A minibinder against a GRAM domain-containing protein from Alteromonadales

The starting design is a 94-residue minibinder that lays its third and fourth helices across the strands and adjoining loops of its target, a GRAM domain-containing protein from Alteromonadales. All the structures and binding effects described here are computed, and none has been measured.

Target sequence: MSENILQSSKATLQRGAIHADGQLTVTATDVTFVPFNQQFGLGPYSFSRGSIANACASTAKAGGLLPISTDAIKISLDDGEVYEFILANTAQWLQTLNS

Starting binder sequence: SLRKIKRAYRKMIKVVEKVIFAVEYGGLSLKKRRKLLKAFKKVMYKLIKENPDLPDDVKMFIYNRVNAILDNADDIDVVLFVLERMESYFKALA

Co-folded model of the target and the binder:
Amino acid sequence: MSENILQSSKATLQRGAIHADGQLTVTATDVTFVPFNQQFGLGPYSFSRGSIANACASTAKAGGLLPISTDAIKISLDDGEVYEFILANTAQWLQTLNS
Amino acid sequence: SLRKIKRAYRKMIKVVEKVIFAVEYGGLSLKKRRKLLKAFKKVMYKLIKENPDLPDDVKMFIYNRVNAILDNADDIDVVLFVLERMESYFKALA
Repeated sequence: MSENILQSSKATLQRGAIHADGQLTVTATDVTFVPFNQQFGLGPYSFSRGSIANACASTAKAGGLLPISTDAIKISLDDGEVYEFILANTAQWLQTLNS
Repeated sequence: SLRKIKRAYRKMIKVVEKVIFAVEYGGLSLKKRRKLLKAFKKVMYKLIKENPDLPDDVKMFIYNRVNAILDNADDIDVVLFVLERMESYFKALA
């Protein structure tokens, strides 16, 4: 079978004070983020769903500190890496990631 | 200086809102959309130049977004997504 995309949407990667917009895709096996502008070295990122230790709600921020909204998710990996994504339908994304 | 920076954010919001409206409702051909977005780039870069005290992360945010828009000008949904993220970001800072 070809790749089965479970969910895909536009999202903003949040890494500290830095934001990068792109496409976030989850399949049965992987999570992948592809930035719309790859010139700044902010992706692409890909990791196994099996490496996810926790996925929970988070907060979108400006300048790394100033809250913008609660429409973000935080994905923590077993190796200590953390990815935050600002996106619509966070509850659905969390349901998918935790399934 | 903080007053000047916040005024710059408010100007950026107005520019972004005008571009969103034109892209979403203006019925632009792709050629005209690219021309509009190139003009948007020039305005945003001018605002950065006029406001050297803007935080470096804000300047990088603007550069990243403007380039993402121009690189993806043929995809209206990407263009609008990025513009709306810019609007929300500046509103939080203003």

On binder helix 3, Met60, Tyr63 and Asn64 gather around target Phe40, Arg65 forms a salt bridge with target Asp21, and Ala68 and Asn72 meet target Phe36. Helix 4 lies mostly over the strands, with Phe81 against target Lys10, Ala11, Asp21 and Phe36, and Arg85 hydrogen bonded to target Thr12 and the backbone of Ile86. Each mutant is made from, and compared with, the current lead, meaning the best design up to that point.

The thing to know about Asp71Gln, on helix 3, is that it strengthens the predicted interaction with the target. The aspartate only grazes target Asn37. Glutamine hydrogen bonds to Asn37 and the backbone of Gln38 in that loop, and rests against Asn37 and Gln39. Its extra length and ability to donate hydrogen bonds probably suit this amide-rich stretch. Binder Asn64 also gains hydrogen bonds to the target, although some packing is lost elsewhere. This mutant becomes the current lead.

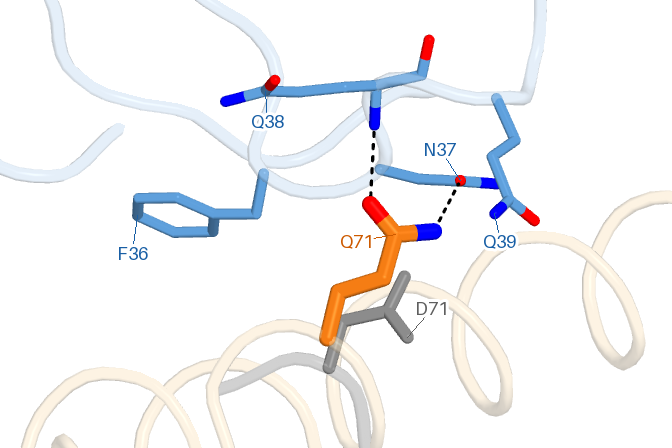
Asp71Gln beside target Phe36, Asn37, Gln38 and Gln39, with the old side chain gray, the new one orange and target residues blue. Only one of the repeated predictions is pictured each time, with dashes for its possible hydrogen bonds; the text follows the consensus of the predictions, so the two can differ.

According to the structural model, Phe61Tyr on helix 3 decreases binding. The phenylalanine has no consistent target contact in the current lead, whereas tyrosine lies against target His19. The contacts do not explain the loss.

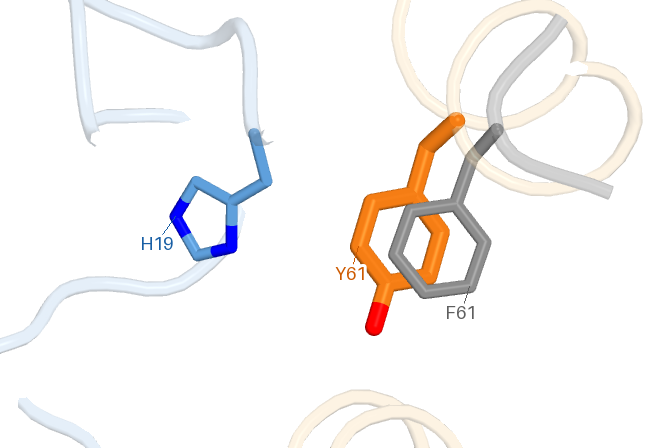
Phe61Tyr beside target His19.

The Ser88Glu mutant, on helix 4, brings no predicted gain or loss. Serine just brushes target Leu65 and Leu66, while glutamate reaches target Thr70 with a hydrogen bond. That bond may only repay the cost of taking water from the carboxylate. The current lead keeps serine.

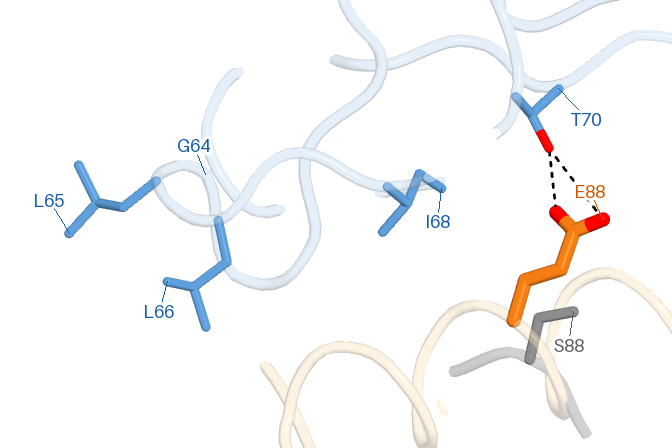
Ser88Glu near target Leu65, Leu66, Ile68 and Thr70.

The point about Arg85His, on helix 4, is that it weakens the modelled interaction. Arginine's hydrogen bonds to target Thr12 and the Ile86 backbone give way to a bond between histidine and target Asp21. Histidine is probably too short to reach the original partners.

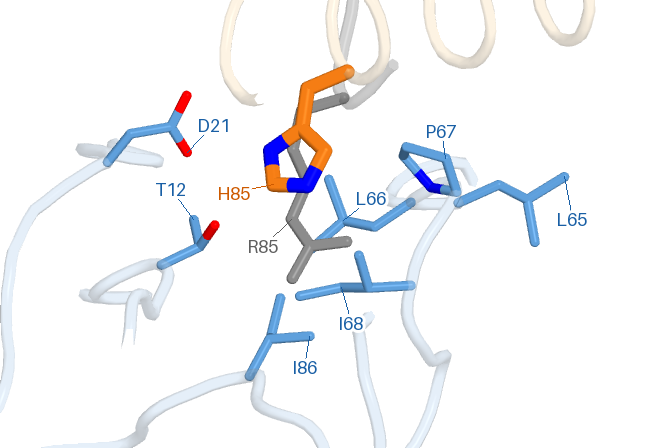
Arg85His with target Thr12, Asp21, Ile68 and Ile86.

In the model, Phe81Asp on helix 4 greatly decreases binding. The phenyl ring covers target Lys10, Ala11, Asp21 and Phe36, and with aspartate the binder cannot be placed reliably. Losing that broad surface and putting a negative charge near target Asp21 could both contribute.

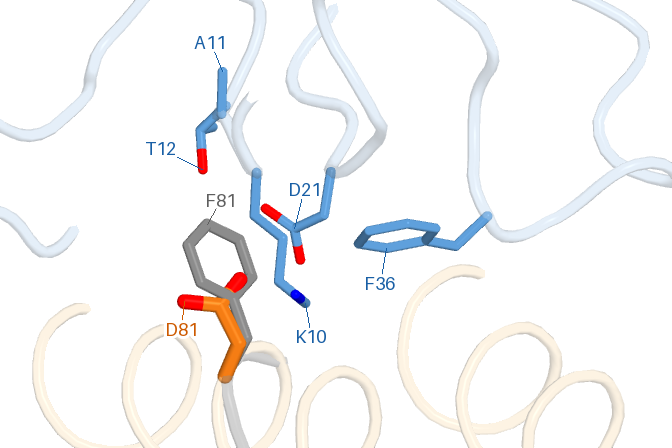
Phe81Asp laid onto the earlier design's pose, with target Lys10, Ala11, Asp21 and Phe36.

The mutant combining Val78Gly and Phe81Tyr is one to drop, with far worse predicted binding. Both sit on helix 4, where the valine and phenylalanine share target Phe36, and the mutant has no dependable binding pose. Glycine removes packing and may loosen the helix, while tyrosine adds a hydroxyl that needs room, but their effects cannot be separated.

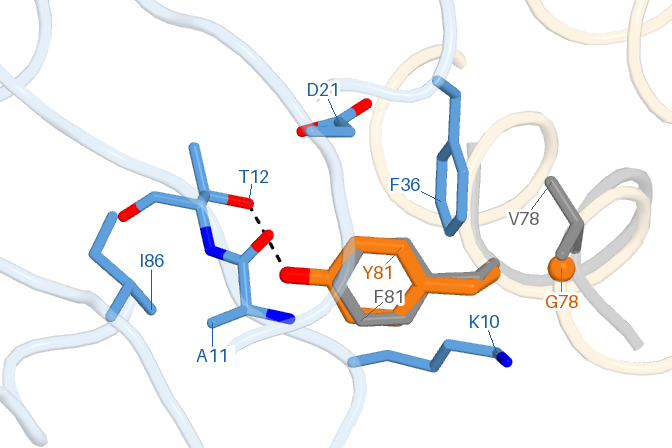
Val78Gly and Phe81Tyr near target Lys10, Ala11, Asp21 and Phe36.

The thing to know about Ala68Gln with Tyr89Ser is that the pair greatly weakens the predicted interaction. Ala68, on helix 3, tucks against target Phe36 and Asn37, while Tyr89, on helix 4, only skims target Gly63. With both changed, the binder's placement is uncertain. Crowding at position 68 is plausible, though either mutation could be responsible.

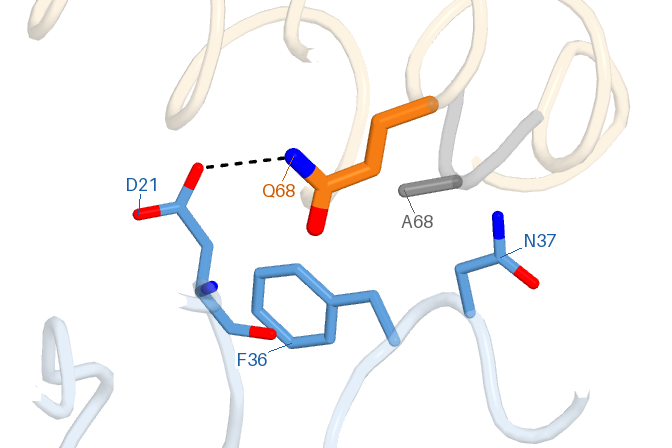
Ala68Gln beside target Asp21, Phe36 and Asn37.

According to the model, Asp77Ile on helix 4 sharply decreases binding. Aspartate makes only glancing contact with target Lys10, yet the isoleucine mutant finds no convincing pose. Lost attraction to the lysine is a possible cause, but so slight a contact hardly explains so large an effect.

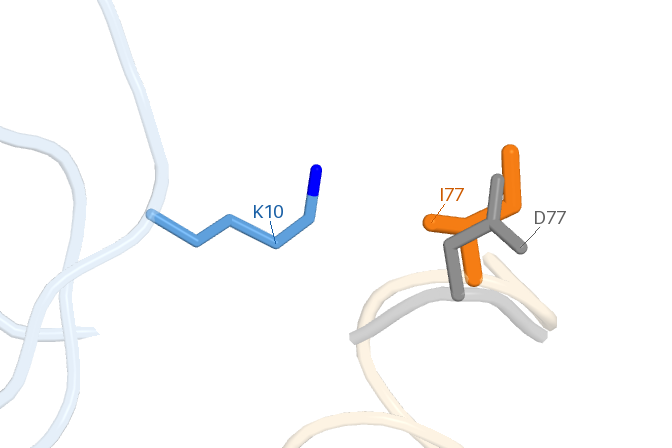
Asp77Ile beside target Lys10.

The Asp57Phe mutant, on helix 3, is a keeper, predicted to bind better. Aspartate has no steady partner on the target, whereas phenylalanine settles against target Ala17 and Gly63. These small loop residues probably leave an open surface that suits a flat, nonpolar ring. On helix 4, Tyr89 also gains packing with target His19 and a hydrogen bond to the Gly63 backbone, and Leu93 meets target Ala62. The current lead now carries Asp71Gln and Asp57Phe.

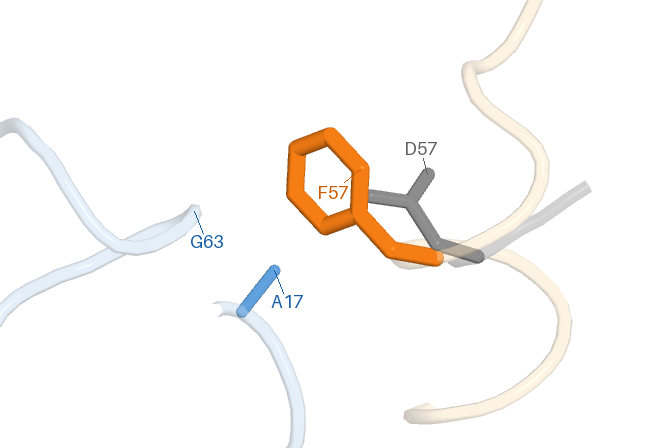
Asp57Phe beside target Ala17 and Gly63.

What matters about Asn64Ser, on helix 3, is that it weakens the computed interaction. Asparagine links the target's His19 backbone and Asn37 through hydrogen bonds while leaning on target Phe40. Serine keeps only a bond to Asn37, apparently being too short to span strand and loop. Binder Gln71 also loses its packing against target Asn37.

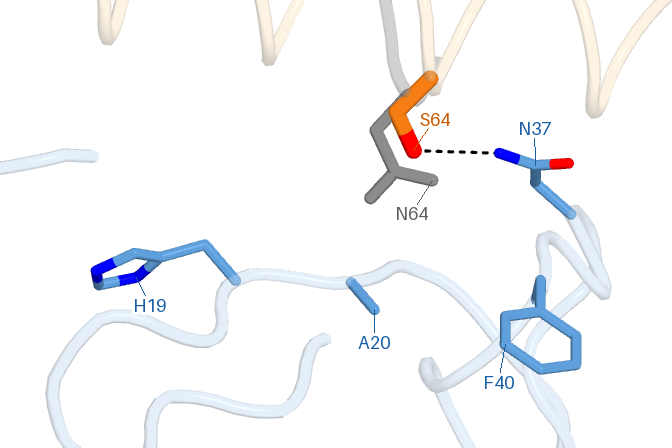
Asn64Ser with target His19, Ala20, Asn37 and Phe40.

The model has Val82Lys, on helix 4, greatly decreasing binding. Valine fits against target Asp21 and Phe36, and with lysine no reliable complex emerges. One might expect a salt bridge to Asp21, but the site seems to need a compact, nonpolar side chain.

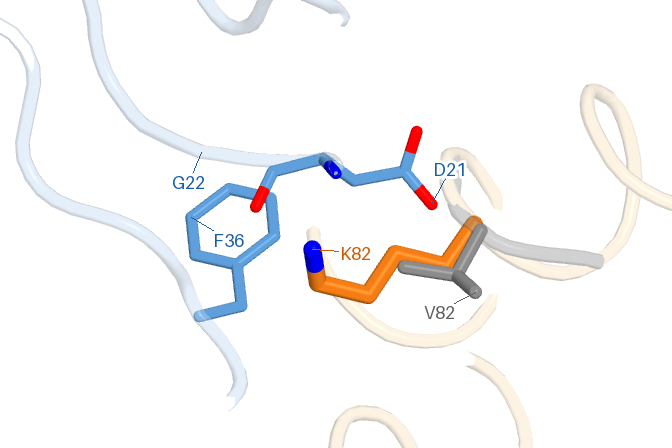
Val82Lys laid onto the earlier design's pose, with target Asp21, Gly22 and Phe36.

The Ala68Leu mutant is one to discard, as its predicted binding is far worse. Leucine keeps alanine's contact with target Asn37 but exchanges target Phe36 for Asp21, and the binder shifts. Along helix 3, Phe57 leaves target Ala17, Met60 leaves target Phe40, and Asn64 loses its bond to the target's His19 backbone. Alanine's small size probably lets the helix sit close, which would also fit the earlier mutant containing Ala68Gln.

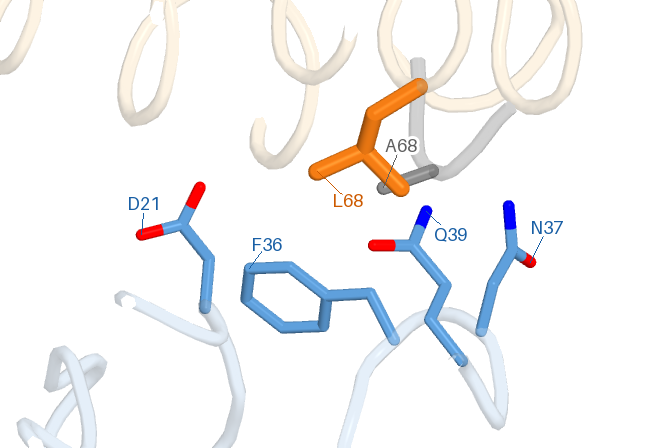
Ala68Leu with target Asp21, Phe36, Asn37 and Gln39.

The thing to know about Asn64Ala is that it weakens the predicted interaction. Alanine still touches target Phe40, and its backbone still bonds to target Asn37, but the side-chain hydrogen bonds are gone. Binder Gln71 also loses its packing with target Asn37 and its bond to the Gln38 backbone. Taken with the serine result, this suggests that the amide both spans the site and steadies the loop.

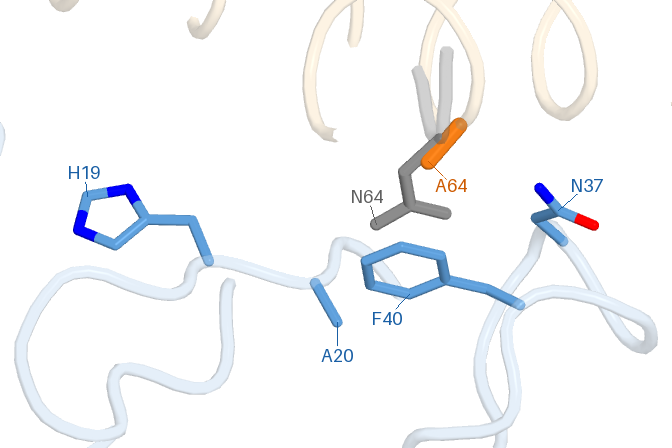
Asn64Ala with target His19, Ala20, Asn37 and Phe40.

According to the structural model, Arg85Tyr greatly decreases binding. Arginine bonds to target Thr12 and the Ile86 backbone and here also lies against Ile86, while the tyrosine mutant has no trustworthy pose. As with histidine, a rigid ring seems a poor substitute for a long, flexible hydrogen bond donor.

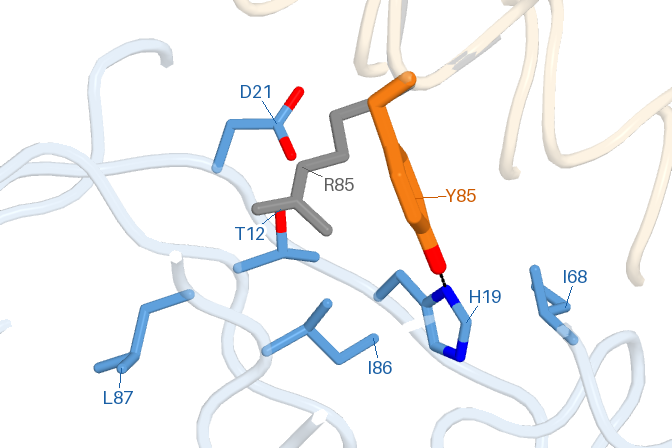
Arg85Tyr with target Thr12, His19, Asp21 and Ile86.

The mutant pairing Asn64Phe with Phe81Glu can be dropped, since it is predicted to bind far worse. It removes the amide that links target His19 and Asn37, and replaces the ring beside target Asp21 with an acid. The model cannot settle on a placement, and neither mutation can be singled out.

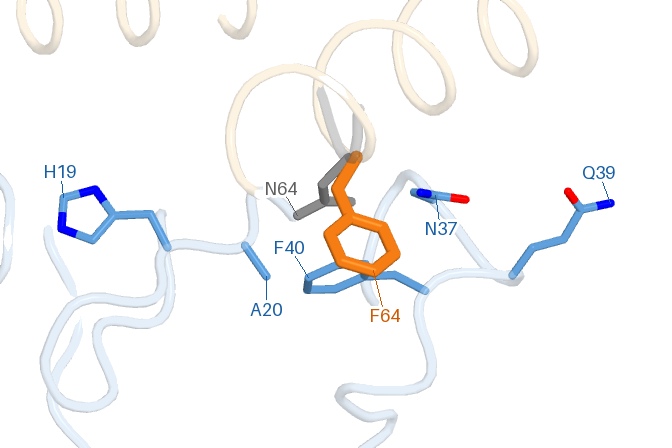
Asn64Phe laid onto the earlier design's pose, with target His19, Asn37, Gln39 and Phe40.

The point about Arg65Lys with Asn67Gln, both on helix 3, is that together they strengthen the modelled interaction. Lysine preserves the salt bridge to target Asp21 and adds packing against it. Asn67 only grazes target Asn37, and glutamine touches target Asn37 and Gln39 just as lightly. Binder Gln71 picks up packing with target Gln39, although binder Phe81 and Val82 lose target Phe36 and binder Asn64 loses its backbone bond to target Asn37. A closer fit around Asp21 may help, but the gain belongs to the pair, and both mutations join the current lead.

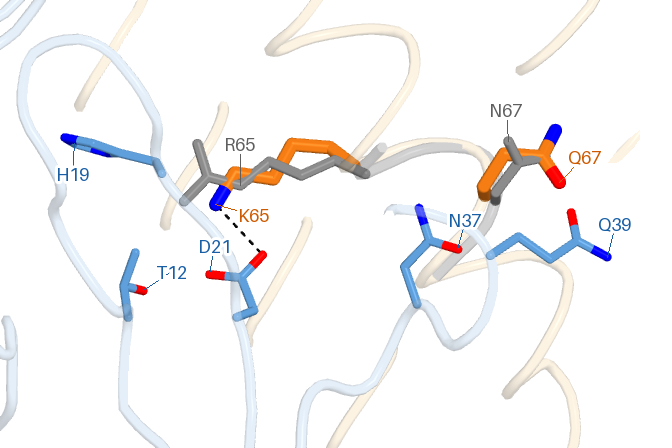
Arg65Lys and Asn67Gln with target His19, Asp21, Asn37 and Gln39.

In the model, Val82Asn severely decreases binding. Valine rests against target Asp21, and asparagine leaves the binder without a well-defined pose. Since asparagine is close to valine in size, this result and the lysine one suggest that polarity is poorly tolerated here.

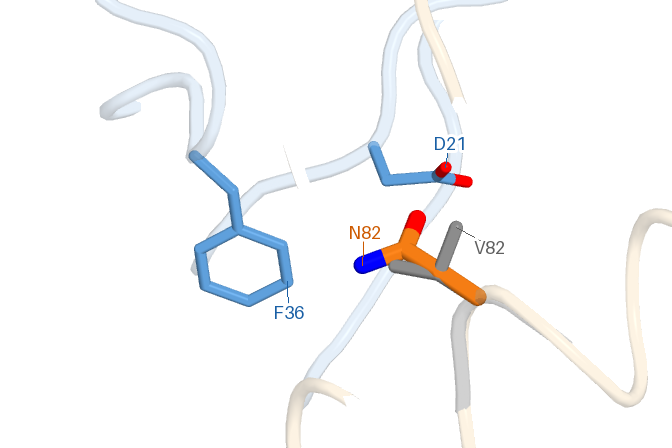
Val82Asn laid onto the earlier design's pose, with target Asp21 and Phe36.

The mutant carrying Gln67Asn and Phe81Gln is one to drop, with far worse computed binding. It restores asparagine at the edge of the target's Asn37 loop and removes the ring from target Lys10, Ala11 and Asp21, leaving no reliable pose. Loss of the ring is the likelier cause, given Phe81Asp, though this mutant does not isolate it.

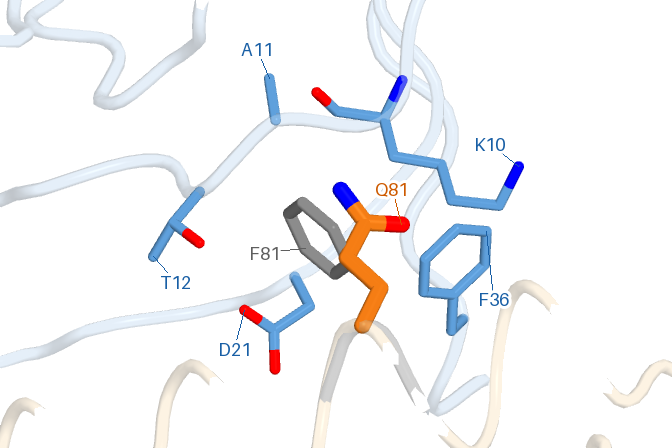
Phe81Gln laid onto the earlier design's pose, with target Lys10, Ala11, Asp21 and Phe36.

The thing to know about Asp77Ala is that it greatly weakens the predicted interaction. Both side chains merely brush target Lys10. Elsewhere, binder Leu93 loses target Ala62, while binder Phe57 gains target Leu65 and binder Asn64 regains its backbone bond to target Asn37. These small changes do not explain the result. Alanine and isoleucine both remove a carboxylate, so its charge, or a role in stabilizing helix 4, may matter.

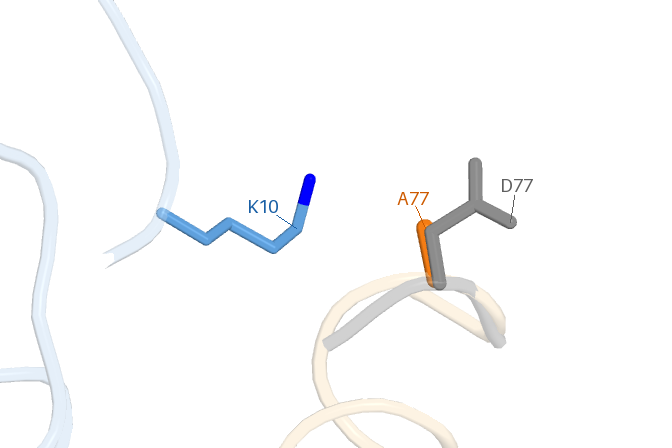
Asp77Ala beside target Lys10.

The best design overall carries Asp57Phe, Arg65Lys, Asn67Gln and Asp71Gln. It is predicted to bind far better than the starting design, and its interface is modelled with confidence.

Final binder sequence: SLRKIKRAYRKMIKVVEKVIFAVEYGGLSLKKRRKLLKAFKKVMYKLIKENPDLPDFVKMFIYNKVQAILQNADDIDVVLFVLERMESYFKALA

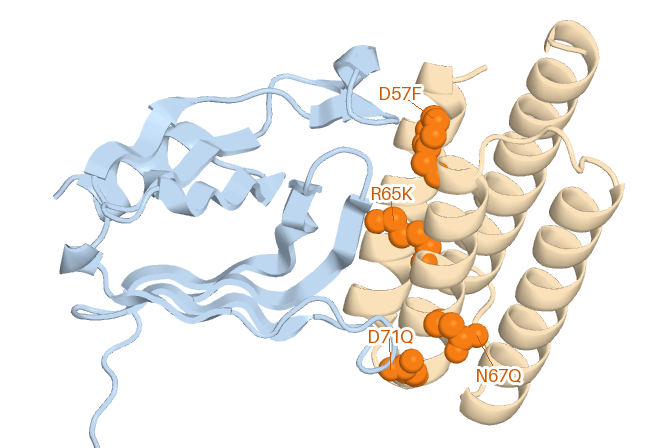
The whole final complex, with the target pale blue, the binder pale orange and the side chains that differ from the start as orange spheres.

Along binder helix 3, the predictions favor a nonpolar ring at position 57 against target Ala17 and Gly63, asparagine at 64 to link target His19 and Asn37, and glutamine at 71 to reach the target loop from Asn37 to Gln39. Between those amides, position 68 does best as a small alanine. Lysine at 65, which pairs with target Asp21, is favored in combination with glutamine at 67.

Along helix 4, they favor phenylalanine at 81 over target Lys10, Ala11 and Asp21, a compact nonpolar valine at 82, and arginine at 85 to reach target Thr12 and Ile86. Aspartate at 77 is worth keeping despite its slight contact. The predictions argue against bulk at binder position 68, shorter side chains at 64, polar or charged replacements at 81 and 82, rings at 85 and tyrosine at 61.